The target was nucleoredoxin-like protein 2 isoform X3 from Dermacentor ticks, or possibly one domain of it: MADIFKGKSLIKKDGKSFPAEPVLRDKQLICLYFAAQWCPPCRMFTPVLANVYKDAKEDNLAIEVVFISADRNKQDMLNYMRTSHGDWYGLPFDDPLQRRTALPAAGASRGGYSR

The starting binder was an antibody Fv: VH: QVQLQESGPGLVKPSETLSLTCTVSGGSISSGDYSWGWIRQPPGKGLEWIGSIYYDRYPFYNPSLKSRVTISVDTSKNQFSLKMNSMTAADTAVYYCAREDSYTQKTENGVIVDYIQYWGQGTLVTVSS VL: QSALTQPPSVSGAPGQRVAISCTGSSAFIGGIFFVHWYQQLPRTAPKLLIYGNNNRPSGVPDRFSGSQSGTSASLVITGLQPEDEADYFCQSYDLSLVAGVFGTGTKVTVL

Predicted starting complex, target first:
């Protein structure tokens, strides 16, 4: 698990909070998904990713997705998660990590890509 | 009822910058529920999406035009604008402003789909060369 | 090259059925292909006719319908009327181009 989530909580689309460490501890691939509801390519891609994620979980693959929102407010973030996202996790909207310039280039862990 | 009206010069010289404004009435740009776009149509030809700005602040541009296009919003005037640099004869077209609405396909994971609900009347821009 | 191909023209007599295809390239992978249709009467701005493959906005006659299968969509006009003579454009979002794209356009002629 990346050290950037130490001591953090993650949320699911229903608003329930989970300590990040147990969620991420045994995952071989952690995908950081940078997206927002206002982003046209994200609107089209998110449901595709959700289907891939569902299939991967049904096959017991050790993957996880953490949504990092660029939405303009918490309500938009949660609406987007409820509408389009898979049953994965998000970084809470008010977490300082969402706004830090020191975050590494965005991308999936192990598969690595940057915007 | 939302109405869109383009305004700006009908004639632009080659290499100069086109500047168009769309005035929105019957609705607010700053409501945050829509995106606002520009589309063009060369005479007798098809439609080309130029770009859109979401929620008055997040622009997305056609990659083929991106280097010379800027879309911006003036919420105090309820207007949004198009600037296009380095105009050529190939840019002669009717320019439309538009409001884009979203539709959510009801499935297990909803797909958010954008479409153009309202079009302006269009304004012909001729580039003399 | 356009990501969305339409026939250049179709024609029919009043009262007949015409269909307009809108075919996407293989770049529309994943089965997420949503097509919108716009009608452009002569010398006017386009007008929304169908959105999200098959949704008809209020005020659009029910003789207009849309469907989609695979990478192809279709607009059908039944009971063709003289006022239906116009250009018709499909539209979608091409994720590989990261752009909204319009079809090549179809002129409908009423004989």
């Amino acid at each position: 698990m990346a050290d950037i989530f130490k001591g953090k909580s993650l949320i699911k689309k229903d608003g329930k909070s989970f300590p990040a460490e147990p969620v991420l501890r045994d995952k071989q691939l952690i995908c950081l998904y940078f997206a927002a509801q206002w982003c046209p390519p994200c609107r089209m891609f998110t449901p595709v990713l959700a289907n891939v994620y569902k299939d991967a979980k049904e096959d017991n693959l050790a993957i996880e997705v953490v949504f990092i929102s660029a939405d303009r407010n918490k309500q938009d973030m949660l609406n987007y998660m409820r509408t389009s996202h898979g049953d994965w996790y998000g970084l809470p909207f008010d977490d300082p990590l969402q706004r830090r310039t020191a975050l590494p280039a965005a991308g999936a862990s192990r598969g690595g890509y940057s915007r | 009822q939302v109405q869109l009206q383009e305004s700006g010069p009908g004639l632009v010289k080659p290499s100069e910058t086109l500047s168009l404004t769309c005035t929105v009435s019957g609705g607010s740009i700053s409501s945050g529920d829509y995106s606002w776009g520009w589309i063009r149509q060369p005479p007798g030809k098809g439609l080309e999406w130029i770009g859109s700005i979401y929620y008055d602040r997040y622009p997305f541009y056609n990659p083929s035009l991106k280097s010379r296009v800027t879309i911006s919003v003036d919420t105090s005037k309820n207007q949004f604008s198009l600037k296009m640099n380095s105009m050529t004869a190939a840019d002669t077209a009717v320019y439309y402003c538009a409001r884009e609405d979203s539709y959510t396909q009801k499935t297990e994971n909803g797909v958010i789909v954008d479409y153009i609900q309202y079009w302006g009347q269009g304004t012909l821009v001729t580039v003399s060369s | 090259q356009s990501a969305l191909t339409q026939p250049p023209s179709v024609s029919g007599a009043p009262g007949q059925r015409v269909a307009i295809s809108c075919t996407g390239s293989s770049a529309f992978i994943g089965g997420i292909f949503f097509v919108h249709w716009y009608q452009q009467l002569p010398r006017t701005a386009p007008k929304l006719l169908i959105y999200g493959n098959n949704n008809r906005p209020s005020g659009v006659p029910d003789r207009f319908s849309g469907s989609q299968s695979g990478t192809s969509a279709s607009l059908v006009i039944t009971g063709l009327q003289p006022e239906d003579e116009a250009d018709y454009f499909c539209q979608s979002y091409d994720l590989s181009l990261v752009a909204g794209v319009f079809g090549t356009g179809t002129k409908v002629t009423v004989l």

Binder residues are marked HC (heavy chain) or LC (light chain), and unmarked residues belong to the target. Numbering is sequential along each chain and follows no antibody scheme. Nothing was measured: all structures and outcomes came from computational prediction.

The modelled site ran from a loop bearing Trp38 into a helical stretch containing Pro40, Pro41, Arg43 and Met44, with Arg72 and the segment from Tyr80 to His85 nearby. The binder's CDR-H2 loop gathered around Trp38, CDR-H3 reached across Arg43 to Thr83, and the LC covered nonpolar residues between Pro40 and Val48. This design served as the first running best.

## Candidate 1: HC G110M

HC G110M gave a long side chain to a CDR-H3 glycine whose backbone hydrogen-bonded to Ser84 and to the backbone of Thr83. Our calculations indicated that the change strongly disfavored complex formation with the target, and it was dropped.

The binder could no longer be placed reliably. Glycine allows close backbone approaches and unusual turns, so methionine may have crowded the target or distorted the loop.

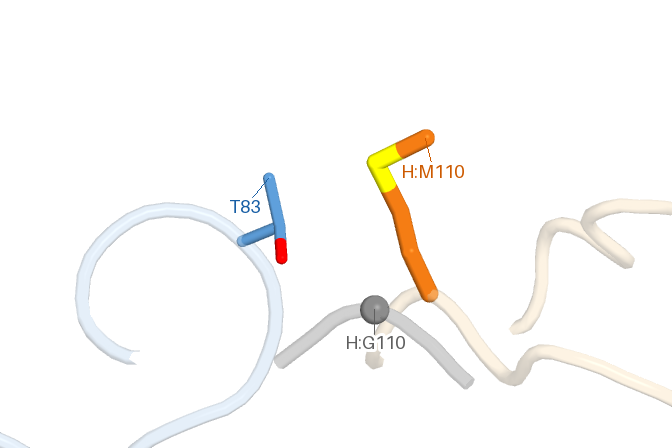
HC G110M near Thr83, with the old residue in gray, the new side chain in orange and the target in blue. Only one of the repeated predictions is pictured each time, with dashes for its possible hydrogen bonds; only those that persist from model to model count as bonds in the text.

## Candidate 2: HC Y55K

HC Y55K put lysine in place of a CDR-H2 tyrosine that rested against Trp38 and Arg72. As long as this change was included, the binder was predicted to fall far short of the running best, so the tyrosine stayed.

No dependable bound structure emerged. The change probably both removed a useful aromatic surface and brought a positive charge close to that of Arg72.

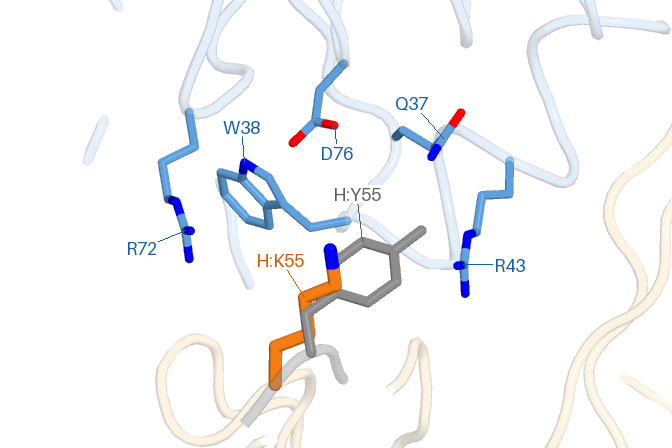
HC Y55K with Trp38, Arg72 and neighboring target residues.

## Candidate 3: HC Y58I

HC Y58I exchanged another tyrosine lying against Trp38 for a branched aliphatic residue. The binder bearing it was predicted to engage the target about as tightly as the running best did, and it was not adopted.

Isoleucine still touched Trp38, suggesting that this contact did not require a ring. Elsewhere, the salt bridge between HC Glu108 and Lys54 disappeared without an evident net cost.

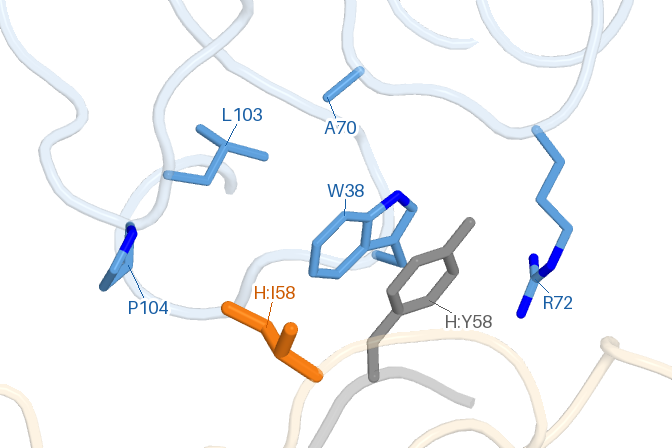
HC Y58I among Trp38, Ala70, Arg72, Leu103 and Pro104.

## Candidate 4: HC Y58G

HC Y58G removed the same side chain from beside Trp38 altogether. Our calculations indicated that this was roughly neutral toward complex formation, and the starting design remained the running best.

Glycine made no lasting target contact, and HC Phe60 lost its contact with Pro41. Other aromatic residues in CDR-H2 may have covered Trp38 well enough to make this tyrosine dispensable.

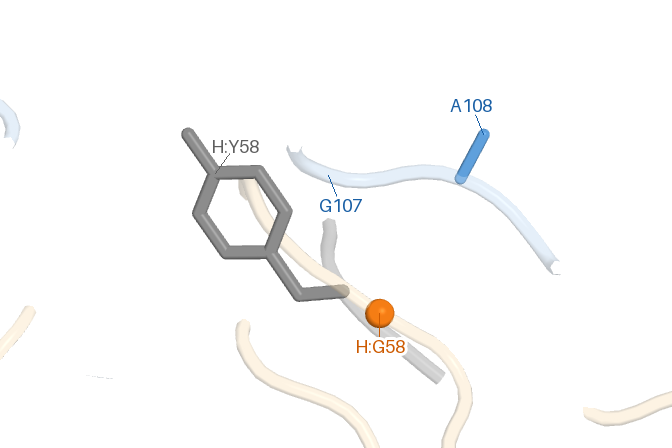
HC Y58G near Gly107 and Ala108, with the earlier binder superimposed on the new pose.

## Candidate 5: HC S35H

HC S35H enlarged a CDR-H1 serine that had no consistent contact with the target. With this change included, the binder was expected to outbind the running best, and it took over that role.

Histidine hydrogen-bonded to the backbone of Trp38 and lay against Pro40. Its polar ring apparently spanned a gap that serine could not. HC Arg57 also ceased to sit close to Arg72, which may have eased charge repulsion.

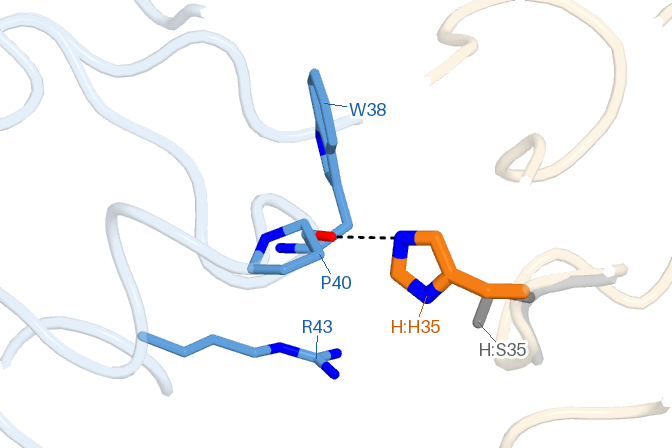
HC S35H with Trp38, Pro40 and Arg43, the earlier binder overlaid on the new pose.

## Candidate 6: HC V111A

HC V111A trimmed a CDR-H3 valine that touched Met44 and Pro47 in the running best. The binder bearing it engaged the target more tightly in the prediction, so the change was carried forward alongside HC S35H.

Alanine only grazed Arg43, Met44 and Pro47. However, HC Ile112 gained a backbone-to-backbone hydrogen bond with Arg43, and LC Phe34 met Met44, while HC Phe60 lost touch with Pro41. The smaller residue probably let its neighbors settle closer, illustrating how a change can act through other positions.

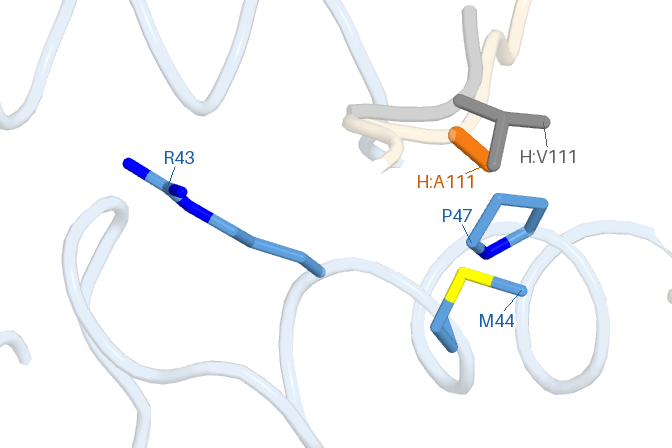
HC V111A beside Arg43, Met44 and Pro47.

## Candidate 7: HC Y58G

HC Y58G was next applied to the updated running best, where the tyrosine still contacted Trp38. Our calculations indicated little effect on complex formation, and the tyrosine was retained.

Glycine only brushed Trp38, while HC Arg57 came to rest against that ring, perhaps compensating. In both backgrounds, the side chain at HC position 58 appeared to matter little.

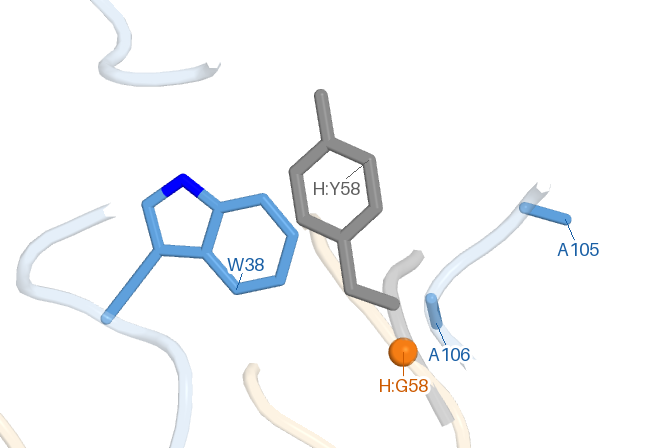
HC Y58G with Trp38, Ala105 and Ala106.

## Candidate 8: HC D114L

HC D114L substituted leucine for a CDR-H3 aspartate that lay against Arg43 and formed a salt bridge with it. As long as leucine was present, the binder was predicted to underperform the running best by a wide margin, and the change was discarded.

The modelled complex was too uncertain for contacts to be assigned. Leucine resembles aspartate in shape but has no charge, so losing the partner for Arg43 was the likely cause.

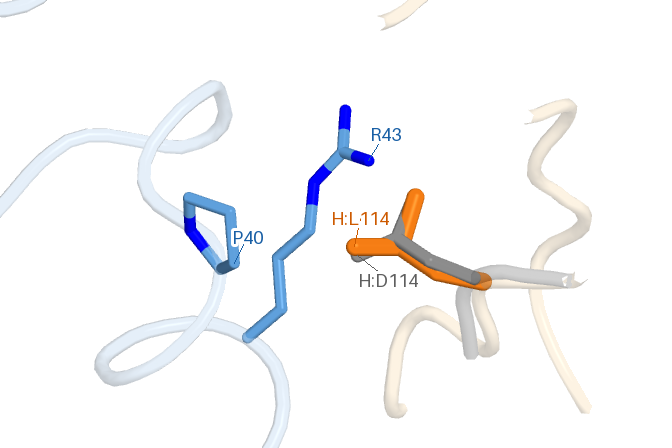
HC D114L near Pro40 and Arg43, with the variant superimposed on the earlier design's pose.

## Candidate 9: HC I112L

HC I112L moved the branch point of a side chain nestled against Gln37, Arg43 and Tyr80, at a residue whose backbone also bonded to that of Arg43. The binder bearing it was predicted to engage the target far less tightly than the running best did, and it was set aside.

No trustworthy placement was found. Because these isomers share their size and nonpolar character, the result pointed to a requirement for shape.

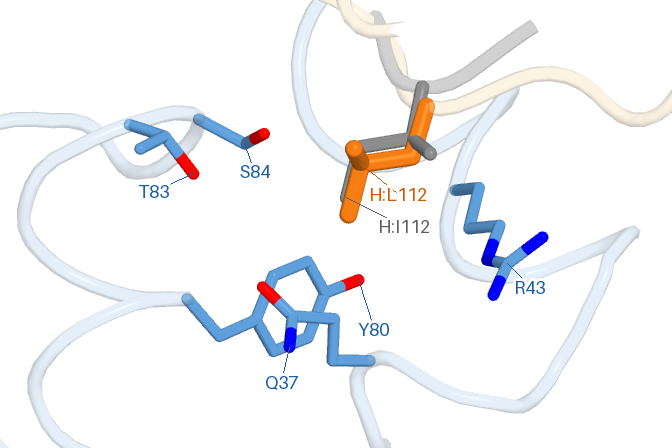
HC I112L among Gln37, Arg43, Tyr80, Thr83 and Ser84.

## Candidate 10: HC I112V

HC I112V preserved the branching of that isoleucine but shortened its reach toward Gln37, Arg43 and Tyr80 by one carbon. Our calculations indicated that this heavily disfavored complex formation, so isoleucine stayed.

The bound arrangement was again unresolved. Together, leucine and valine suggested that the position needed both branching next to the backbone and the full length of isoleucine.

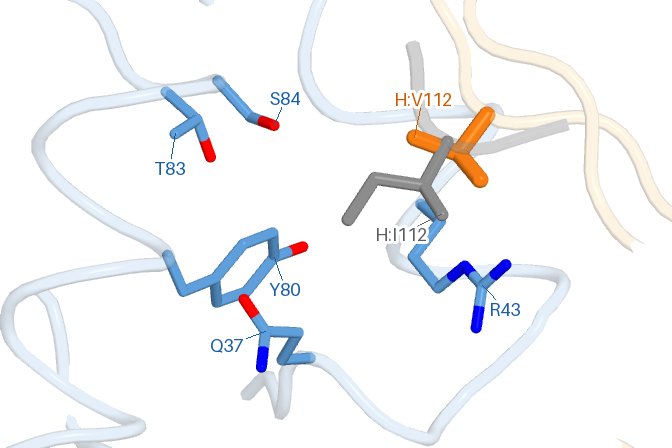
HC I112V with Gln37, Arg43, Tyr80, Thr83 and Ser84.

## Candidate 11: HC D56H and HC R57G

HC D56H and HC R57G replaced adjacent charged residues in CDR-H2, neither of which held a stable target contact at this stage. With both included, the binder was expected to outbind the running best, and both were carried forward.

HC His56 settled against Trp38, whereas HC Gly57 made no persistent contact. HC Tyr55 gained a hydrogen bond to Arg72 and HC Phe60 regained Pro41, although LC Tyr93 lost Pro40 and LC Leu95 lost Pro41. Extra ring packing, greater backbone freedom or both could have helped, but neither change was tested alone.

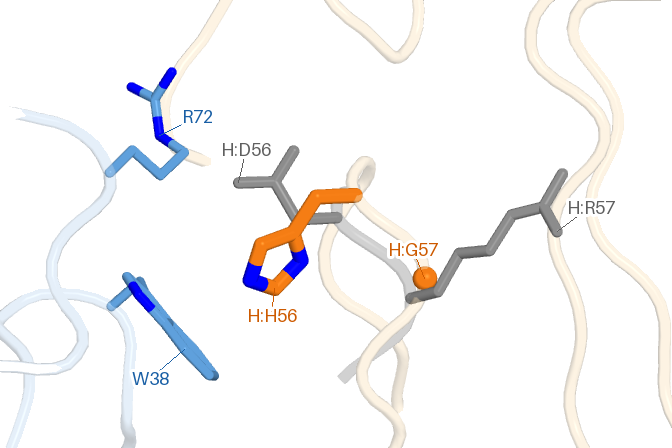
HC D56H and HC R57G beside Trp38 and Arg72.

## Candidate 12: HC N109A

HC N109A removed the amide of a CDR-H3 asparagine that touched Ala50 and hydrogen-bonded to the backbone of His85. The binder bearing it was modelled as engaging the target less tightly than the running best did, and it was not kept.

Alanine made only glancing contacts, and the bond to His85 was gone. HC Ile112 picked up Thr83 but lost its backbone bond to Arg43, suggesting that the asparagine had helped position the wider loop.

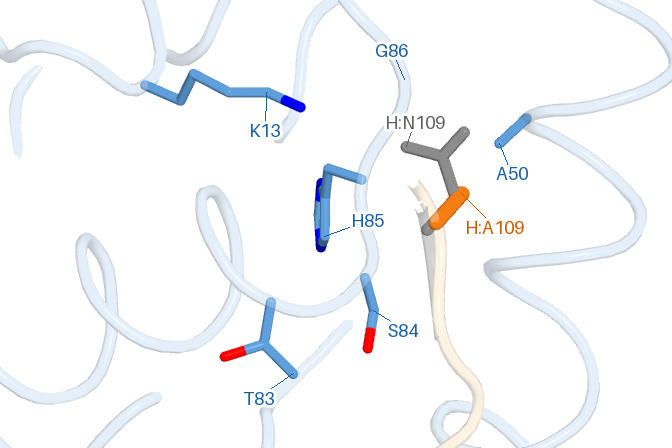
HC N109A near Ala50, Thr83, Ser84 and His85.

## Candidate 13: HC H56E

HC H56E put glutamate in place of the recently added histidine that leaned on Trp38. Our calculations indicated that the change disfavored complex formation, so histidine remained.

Glutamate lay against Arg72 instead, without a salt bridge appearing, and HC Tyr55 lost its packing against that arginine. A nearby opposite charge apparently did not repay the lost aromatic contacts.

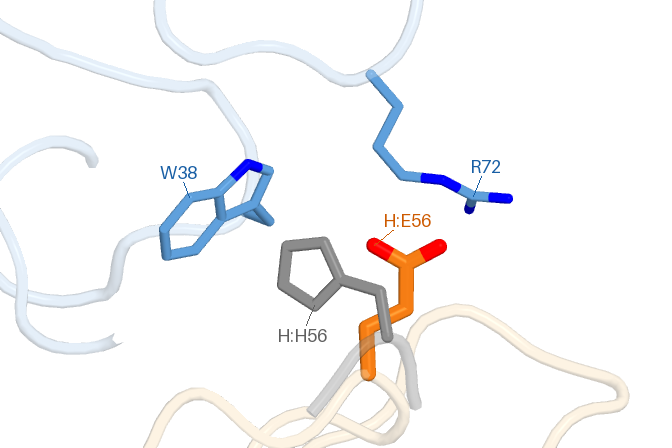
HC H56E with Trp38 and Arg72.

## Candidate 14: HC N109R and LC G31S

HC N109R replaced the asparagine that contacted Ala50 and the His85 backbone, while LC G31S altered a CDR-L1 glycine with no regular target contact. As long as this pair was included, the binder was predicted to underperform the running best, and neither change was adopted.

Arginine touched Ala50 and His85 without the hydrogen bond, and serine only skimmed Val48. HC Ile112 again gained Thr83 and lost its backbone bond to Arg43. The resemblance to HC N109A suggested a cost from losing asparagine, though the two changes could not be separated.

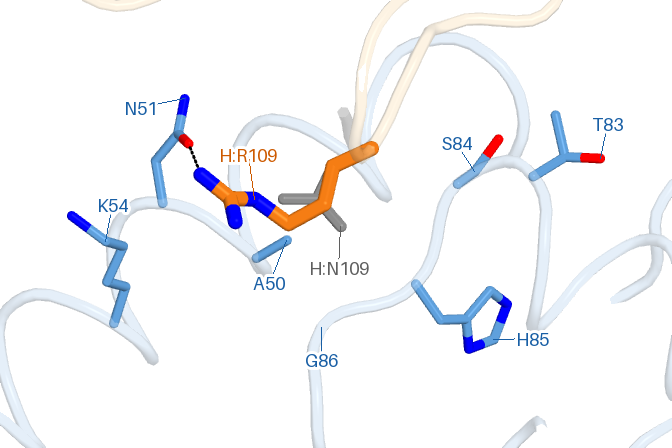
HC N109R with Ala50, Lys54, His85 and surrounding target residues.

## What the predictions favored

The best design overall combined HC S35H, HC D56H, HC R57G and HC V111A, and was predicted to bind far better than the starting design, with a confidently modelled interface: VH: QVQLQESGPGLVKPSETLSLTCTVSGGSISSGDYHWGWIRQPPGKGLEWIGSIYYHGYPFYNPSLKSRVTISVDTSKNQFSLKMNSMTAADTAVYYCAREDSYTQKTENGAIVDYIQYWGQGTLVTVSS VL: QSALTQPPSVSGAPGQRVAISCTGSSAFIGGIFFVHWYQQLPRTAPKLLIYGNNNRPSGVPDRFSGSQSGTSASLVITGLQPEDEADYFCQSYDLSLVAGVFGTGTKVTVL

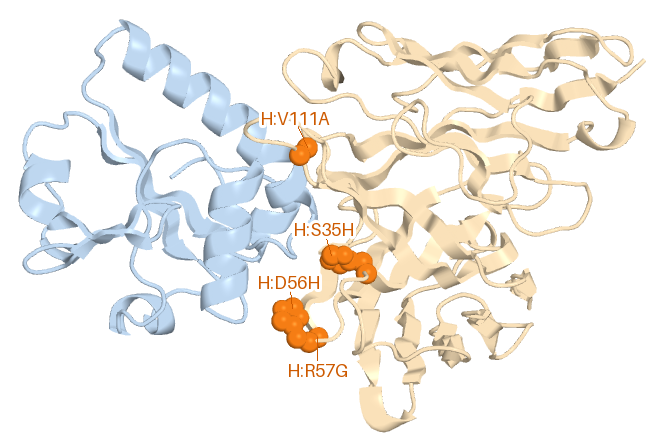
The whole final complex, with the target in pale blue, the binder in pale orange and the changed side chains as orange spheres.

Around Trp38, Pro40 and Arg72, the predictions favored rings, including ones able to hydrogen-bond: histidine at HC positions 35 and 56, and tyrosine at HC position 55. HC Tyr54 and HC Phe60 also covered Trp38, while LC Ile32, LC Phe34, LC Tyr93, LC Leu95 and LC Val98 covered the nonpolar patch of Pro41, Met44 and Phe45, though none of these was varied. HC position 58 tolerated both isoleucine and glycine.

Around Arg43, the predictions favored a negative charge at HC Asp114, joined in the final model by a salt bridge from the untested HC Asp33. They also favored a closely fitted CDR-H3, with an amide at HC Asn109, no side chain at HC Gly110, a small one at HC Ala111 and the particular shape of HC Ile112. The changes to avoid were added bulk at HC position 110, lysine at HC position 55, glutamate at HC position 56, loss of HC Asn109 or HC Asp114, and even conservative replacements of HC Ile112.